# A nanobody on the helices and tail of SmtB

The most distinctive residue of this binding site is the valine at the very end of the target's chain. It tips a short, greasy tail that rests against a nanobody, whose binding loops (CDRs) spread over the neighbouring helices. The target is the HTH-type transcriptional repressor SmtB from Clostridia, possibly just one domain of it.

Target sequence: MNQDDLAVKIFKALGHPVRFKIMKFLCNGPKCVCKLNEEFEYSQANLSQHLRILKDAGLVKNEKVGLEVHYRLYNDNVKNIVDNVEKYVLDYVNNIKETGLV

Starting nanobody: EVQLVESGGGLVQPGGSLRLSCAASGFSVRLNLMSWVRQAPGKGLEWIGRIYFSGTTEYNPSLKSLVTISRDNSKNTLYLQMNSLRAEDTATYYCATLQFDEDTDELEIYWGQGTTVTVSS

Structure prediction before any mutation:
Amino acid sequence: MNQDDLAVKIFKALGHPVRFKIMKFLCNGPKCVCKLNEEFEYSQANLSQHLRILKDAGLVKNEKVGLEVHYRLYNDNVKNIVDNVEKYVLDYVNNIKETGLV
Amino acid sequence: EVQLVESGGGLVQPGGSLRLSCAASGFSVRLNLMSWVRQAPGKGLEWIGRIYFSGTTEYNPSLKSLVTISRDNSKNTLYLQMNSLRAEDTATYYCATLQFDEDTDELEIYWGQGTTVTVSS
């Protein structure tokens, strides 16, 4: 798997509404699976499959804390990827609406 | 339904401080970009600052020393702390966010109704 294939794997993992929302939620710090389940009750029922896809892409990591499993962003570089996407969306909207107010 | 309701405005003396609130419903403050904007009487809109879903903040350079944006995710509420207020800070203050609007099929800016701050002796 070359460097481009790895980059594509990362984008494919992020290219799902549920998985991107998980990434946004984890930007605010580590969360237990119970807290994630509460946040995503109206989304796809298979939260564990989405978390596995993100973990396999190197975007999140998990750890046991007592009897709970907690998830977090893999590192600050991953947080920066998510941040930069939001900033670009803002730039896109501001250009189309010809505004700088958001 | 997306709804934003600002509060906490009123009369304050020069040099004073004030904290404005923006109660959000229909979406999660923790997952969305939020902004503060103001409009002084007879003037255009002026961007104050924003908070990204990650918690990162950005401010209008001219106001950066006077304002702080924060949020309480458990109350789904955005805040604007203003210090060392001057007469020129008299304005209506609005919070705003971006949301997809199913009726227009576009990303739209949603605004609250605003809360008025008057800085006067």
């Amino acid at each position: 798997m070359n460097q481009d294939d790895l980059a594509v794997k990362i984008f494919k993992a992020l290219g799902h509404p549920v998985r991107f929302k998980i990434m946004k939620f984890l930007c605010n710090g580590p969360k237990c699976v119970c807290k994630l389940n509460e946040e995503f009750e109206y989304s796809q029922a298979n939260l564990s499959q989405h978390l596995r896809i993100l973990k396999d892409a190197g975007l999140v990591k998990n750890e046991k804390v007592g009897l709970e499993v907690h998830y977090r962003l893999y590192n600050d570089n991953v947080k920066n990827i998510v941040d930069n996407v939001e900033k670009y969306v803002l730039d896109y909207v501001n250009n189309i609406k010809e505004t700088g107010l958001v | 339904e997306v709804q934003l309701v600002e509060s906490g405005g009123g009369l304050v003396q020069p040099g004073g401080s004030l904290r404005l609130s923006c109660a959000a419903s229909g979406f999660s403050v923790r997952l969305n970009l939020m902004s503060w904007v103001r409009q002084a009487p007879g003037k255009g809109l002026e961007w104050i600052g924003r908070i990204y879903f990650s918690g990162t903040t950005e401010y209008n350079p001219s106001l950066k020393s006077l304002v702080t944006i924060s949020r309480d995710n458990s109350k789904n509420t955005l805040y604007l702390q203003m210090n060392s207020l001057r007469a020129e800070d008299t304005a209506t203050y609005y919070c705003a966010t971006l949301q997809f609007d199913e009726d227009t099929d576009e990303l739209e800016i949603y605004w609250g109704q605003g809360t008025t701050v008057t800085v006067s002796s």

Every structure and outcome here comes from a computer prediction, and none from an experiment. Residues are numbered sequentially along each chain, without an antibody numbering scheme. Each design mutates the reference, meaning the best nanobody so far, and is compared with it.

## CDR1 and the target's Phe25

The first design changes Leu31 to Gln and Asn32 to Arg. Leu31 lies against the target's Lys21, Lys24 and Phe25, with a backbone hydrogen bond to Lys24, while Asn32 only grazes the target's Glu86.

The modelled interaction gets much weaker, and the nanobody has no reliable placement. A polar glutamine may suit the Phe25 surface poorly, or arginine may not fit next door.

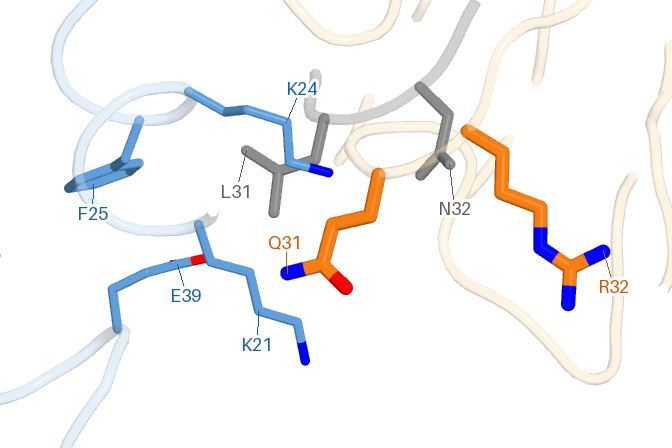
Leu31 to Gln and Asn32 to Arg near the target's Lys21, Lys24 and Phe25, with old side chains gray, new ones orange and target residues blue. In every panel, a dashed line is a polar contact in that particular model; the discussion ignores those that don't recur across predictions.

## CDR3 and the target's Val93

The next mutation is Leu107 to Val. The leucine touches the target's Val93, and its backbone hydrogen-bonds to the target's Lys97.

This design is predicted to bind more tightly and becomes the reference. Valine still meets Val93, although the backbone bond and some contacts with the target's tail drop out of this model. The contacts do not explain the gain; perhaps the shorter side chain fits more easily.

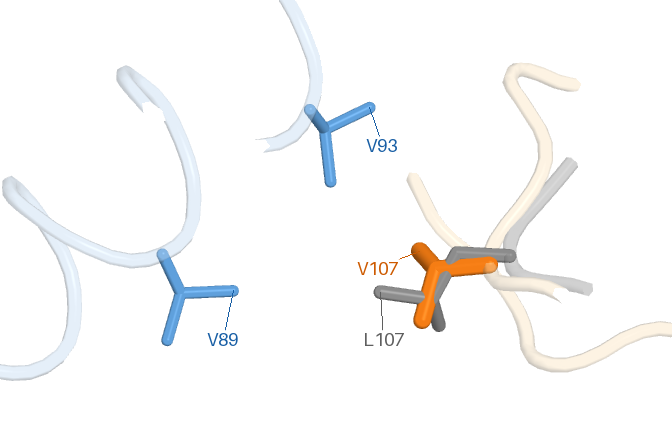
Leu107 to Val beside the target's Val89 and Val93.

Glu58 to Tyr is then paired with Val107 to Thr. Glu58, in CDR2, forms a salt bridge with the target's Lys87, and Val107 rests on Val93.

Predicted binding is far weaker, with no dependable pose. Threonine has valine's shape but brings a hydroxyl to a nonpolar contact, and tyrosine cannot make the salt bridge. Either could be responsible.

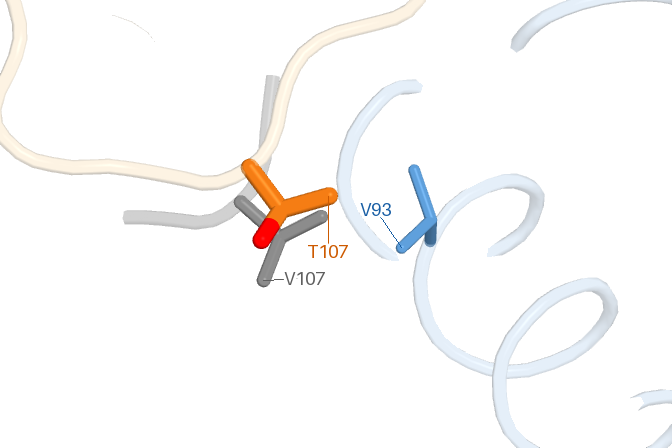
Val107 to Thr beside the target's Val93.

## From the tail to the CDR1 edge

Ser35 to Gly comes with Tyr52 to Val. Ser35 touches the target's terminal Val102 and hydrogen-bonds to its backbone, while Tyr52 lies along the target's Glu86 and Lys87.

The modelled interaction weakens sharply, and no trustworthy complex emerges. Both mutations remove side-chain atoms from the interface, so lost contact is a plausible cause.

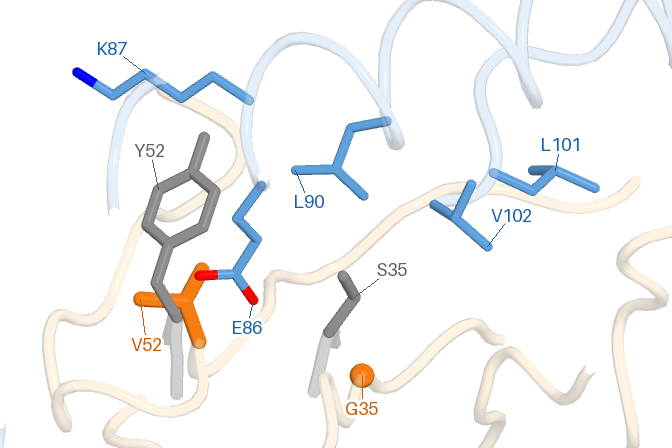
Tyr52 to Val and Ser35 to Gly with the target's Glu86, Lys87, Leu90 and Val102.

Another design changes Arg30 to Ser and Thr57 to Ile. Arg30 leans on the target's Phe25 and pairs with its Glu39, whereas Thr57 has no consistent target contact.

The modelled interaction gets stronger, and both mutations join Val107 in the reference. Ser30 trades arginine's contacts for a backbone hydrogen bond to the target's Asn28, and Ile57 still has no steady partner. The loops may settle more comfortably, but neither mutation can be credited alone.

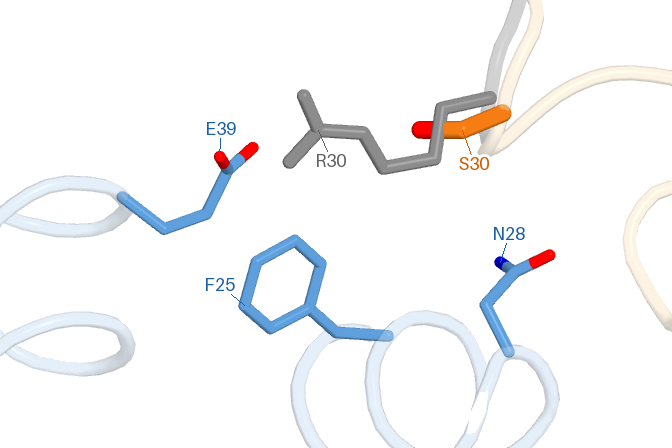
Arg30 to Ser near the target's Phe25, Asn28 and Glu39.

## CDR2 and its neighbours along the helices

Ser54 to Arg is tried alone. The serine sits against the target's Cys27 and hydrogen-bonds to its Asp83.

The nanobody is predicted to bind much more weakly. Arg54 keeps the Cys27 contact and forms a salt bridge with Asp83, but it also approaches the target's positive Lys79, and the binder's Thr56 loses its hydrogen bond to Asp83. Repulsion and crowding probably outweigh the new ion pair.

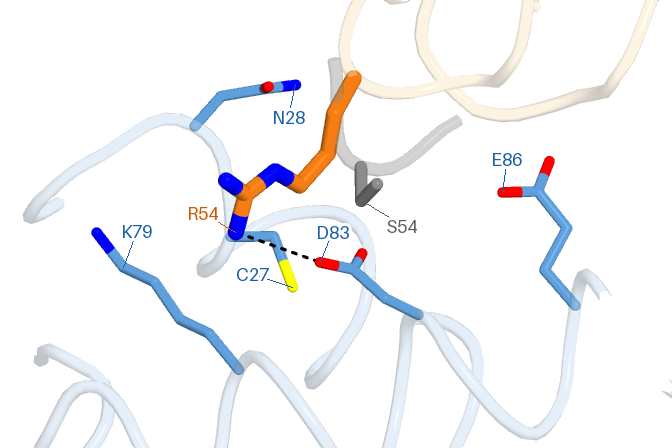
Ser54 to Arg among the target's Cys27, Lys79 and Asp83.

Next come Leu31 to Phe and Tyr52 to Phe. In the reference, Leu31 touches the target's Lys24 and Phe25, and Tyr52 covers its Glu86, Lys87 and Leu90.

Predicted binding is essentially unchanged, so the reference stays. Phe31 adds contacts with the target's Lys21 and Glu39, while the binder's Ser30 loses its backbone bond to Asn28. Phe52 covers the same residues as tyrosine, which suggests that the ring matters more than the hydroxyl.

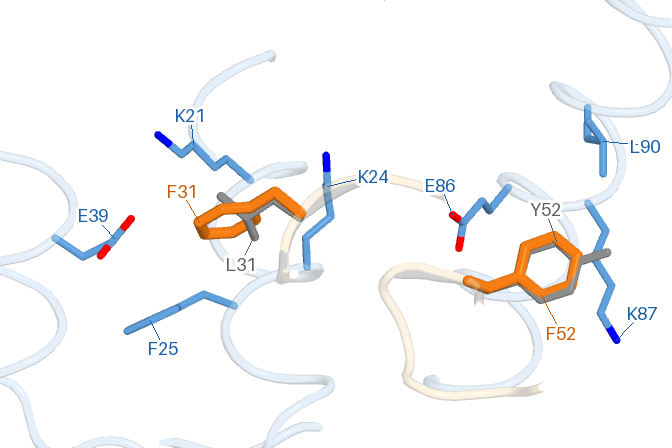
Leu31 to Phe and Tyr52 to Phe with the target's Lys24, Phe25, Glu86, Lys87 and Leu90.

Ser54 to Asn is combined with Leu98 to Pro. Ser54 meets Cys27 and Asp83 as before, and Leu98, in CDR3, touches the target's Val93 and Val102.

Here the modelled interaction gets far weaker. Asn54 bonds to Asp83 but leaves Cys27, Thr56 again loses its bond, and Pro98 no longer reaches Val102. Those losses may account for the drop, and proline could also distort the base of CDR3.

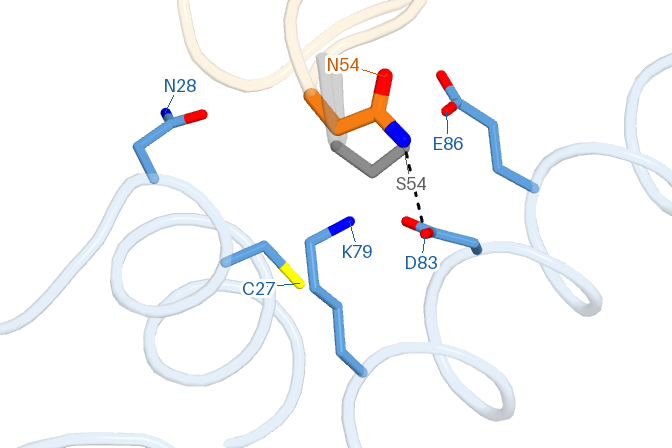
Ser54 to Asn near the target's Cys27 and Asp83.

Ser54 to Ile and Thr56 to Tyr replace two small residues that both hydrogen-bond to the target's Asp83.

Predicted binding falls steeply, leaving no reliable pose to inspect. Isoleucine has no hydroxyl and tyrosine holds its own much farther out, so the pair probably cannot reproduce those bonds.

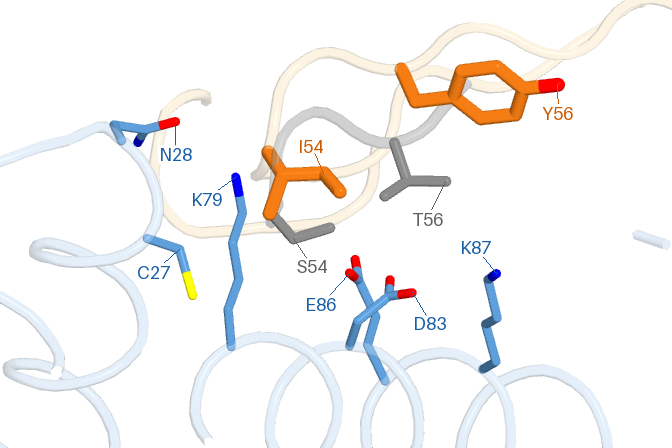
Ser54 to Ile and Thr56 to Tyr around the target's Cys27, Asp83 and Lys87.

The following design changes Tyr52 to Arg and Ser54 to Tyr, replacing the ring on the target's Glu86, Lys87 and Leu90 and the serine at its Cys27 and Asp83.

It is predicted to bind far more weakly. Arg52 forms salt bridges with Asp83 and Glu86, but gives up Leu90 and sits near the like charge of Lys87. Tyr54 presses on the target's Cys27, Lys79 and Asp83 without serine's hydrogen bond. Again, new ion pairs seem unable to repay what is lost.

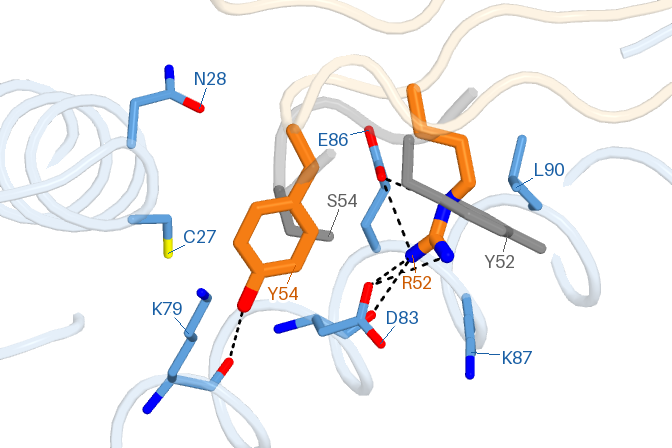
Tyr52 to Arg and Ser54 to Tyr with the target's Lys79, Asp83, Glu86, Lys87 and Leu90.

Arg50 to Tyr accompanies Thr56 to Lys. Arg50 touches the target's Leu90 and Val102 and hydrogen-bonds to the Val102 backbone, while Thr56 bonds to Asp83.

The result is a much weaker modelled interaction. Tyr50 contacts the target's Lys87 and Leu90 but releases Val102, and the binder's Ser35 and Leu45 also lose contact with the tail. Lys56 merely brushes the target's Asn80 and Asp83. The pair appears to loosen two anchors at once.

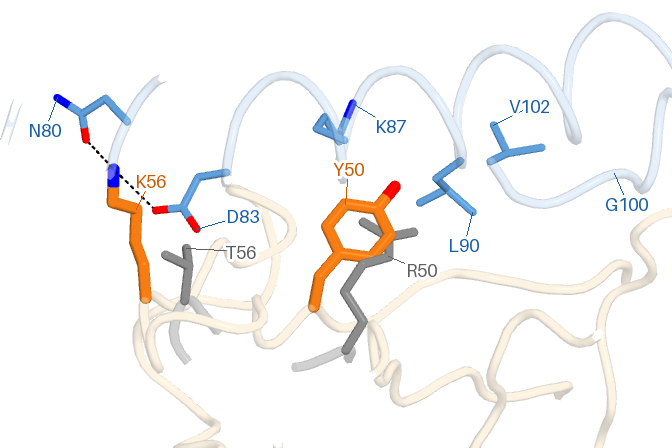
Arg50 to Tyr and Thr56 to Lys with the target's Asp83, Leu90 and Val102.

Phe53 to Val is paired with Ser54 to Asp. Phe53 nestles among the target's Phe20, Lys24, Val82 and Glu86, with a backbone hydrogen bond to Glu86, beside the serine's bond to Asp83.

This design is predicted to bind more weakly. Val53 keeps Lys24 and Glu86 but misses Phe20 and Val82. Asp54 gains a salt bridge with the target's Lys79 while placing negative charge beside Asp83, which loses its bond to the binder's Thr56. With Lys79 and Asp83 both nearby, either charge at position 54 probably meets some repulsion.

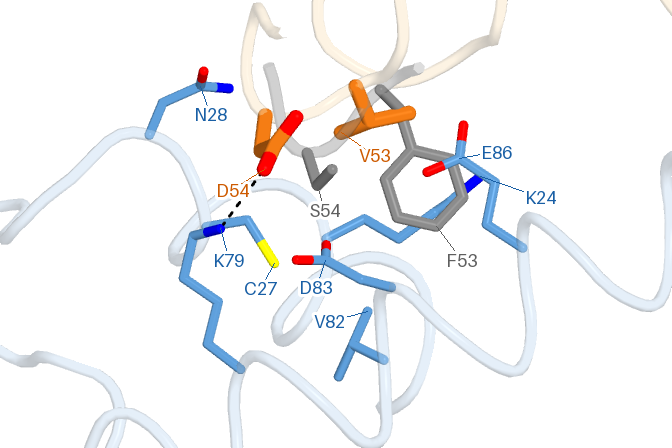
Phe53 to Val and Ser54 to Asp near the target's Lys24, Lys79, Val82 and Asp83.

Ser30 to His comes with Phe53 to Ala. Ser30 has its backbone bond to the target's Asn28, and Phe53 makes the contacts just described.

The modelled interaction gets stronger, making this the new reference. His30 lies against the target's Phe25 and Glu39. Ala53 keeps the Lys24 contact and the backbone bond to Glu86. The binder's Ser54 and Thr56 now press against Asp83, and Ser54 adds a backbone bond to Glu86. Removing the ring may let CDR2 sit closer, although histidine could also supply the gain.

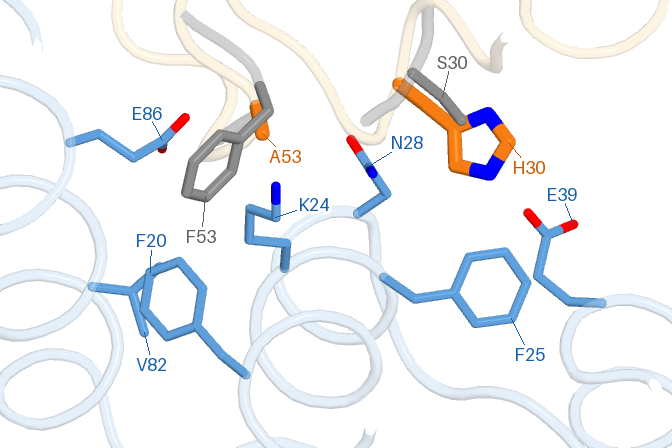
Phe53 to Ala and Ser30 to His with the target's Lys24, Phe25, Glu39 and Glu86.

## Across the site, from Phe25 to the tail

Ser35 to Glu and Tyr52 to Asp alter the serine touching the target's Val102 and the ring covering its Glu86, Lys87 and Leu90.

Predicted binding is much weaker, and the nanobody's position becomes uncertain. Asp52 may repel Glu86, while Glu35 would bring a longer, charged side chain to the nonpolar tail.

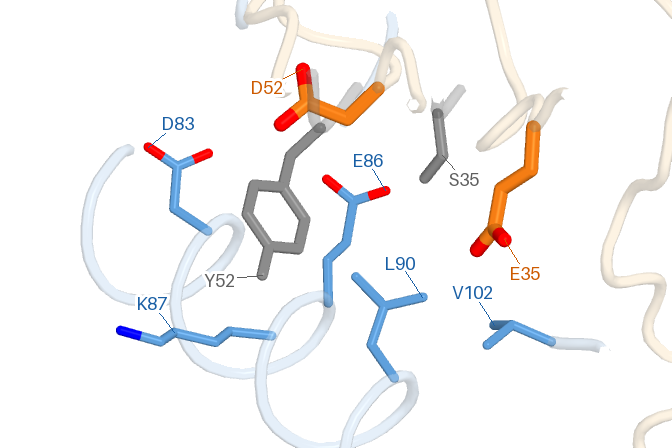
Tyr52 to Asp and Ser35 to Glu with the target's Glu86, Lys87, Leu90 and Val102.

Leu31 to Trp is combined with Ser54 to Ile. Leu31 rests on the target's Lys24 and Phe25, and Ser54 now engages its Cys27, Asp83 and Glu86.

The modelled interaction weakens greatly. Trp31 adds contact with the target's Lys21 and a hydrogen bond to its Glu39, but Ile54 makes neither of serine's hydrogen bonds. The binder's His30 also loses Phe25, and its Arg71 loses a bond to the target's Asn28. Isoleucine is a likely culprit, given the other mutations at 54, though tryptophan's bulk may contribute.

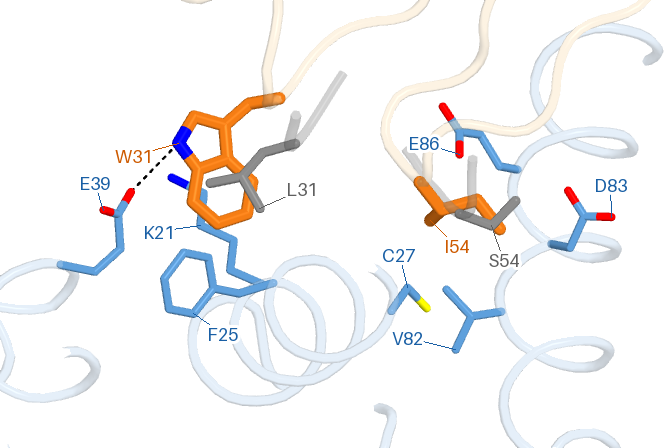
Ser54 to Ile and Leu31 to Trp with the target's Phe25, Cys27, Glu39 and Asp83.

His30 to Ser is paired with Glu108 to Leu. His30 touches the target's Phe25 and Glu39, and Glu108 forms a salt bridge with its Lys97.

The nanobody is predicted to bind more weakly. Ser30 only skims the target, Leu108 finds no steady partner, and the binder's Glu106 loses its own salt bridge to Lys97. Losses at either end of the site could explain the decline.

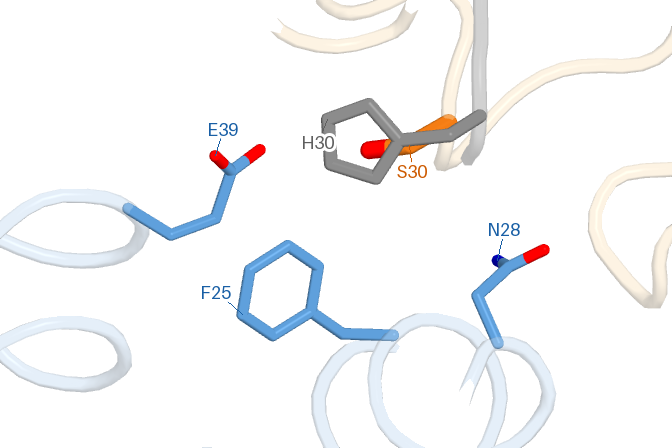
His30 to Ser near the target's Phe25, Asn28 and Glu39.

## The whole interface

The best design of the series differs from the start by Arg30 to His, Phe53 to Ala, Thr57 to Ile and Leu107 to Val. It is predicted to bind far more tightly than the starting nanobody, and its interface is modelled with confidence.

Final nanobody: EVQLVESGGGLVQPGGSLRLSCAASGFSVHLNLMSWVRQAPGKGLEWIGRIYASGTIEYNPSLKSLVTISRDNSKNTLYLQMNSLRAEDTATYYCATLQFDEDTDEVEIYWGQGTTVTVSS

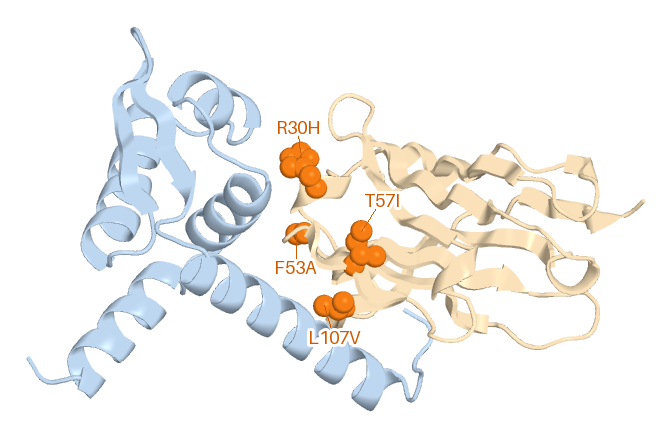
The whole final complex, with the target pale blue, the binder pale orange and side chains that differ from the start as orange spheres.

The predictions favor a binder that holds both the target's tail and its helices. At the tail, the binder's Leu45 and Trp47 meet Leu101, while its Ser35, Leu98 and Ile109 surround Val102 and Arg50 bonds to that residue's backbone. Nearby, the favored arrangement has a compact, nonpolar valine at 107 against the target's Val93 and glutamates at 106 and 108 facing its Lys97.

On the helices, the models prefer small hydroxyl residues at 54 and 56 for the target's Asp83, and an aromatic ring at 52 over its Glu86, Lys87 and Leu90. Alanine suffices at 53 when paired with histidine at 30, and either leucine or phenylalanine appears to serve at 31 beside the target's Phe25.

The predictions argue against bulk or charge at 54, replacing the ring at 52 with a small or charged side chain, and disturbing the residues around the tail, though most of this evidence comes from paired mutations. Acids and bases lie close together on this target, so check any new salt bridge for a like charge next door.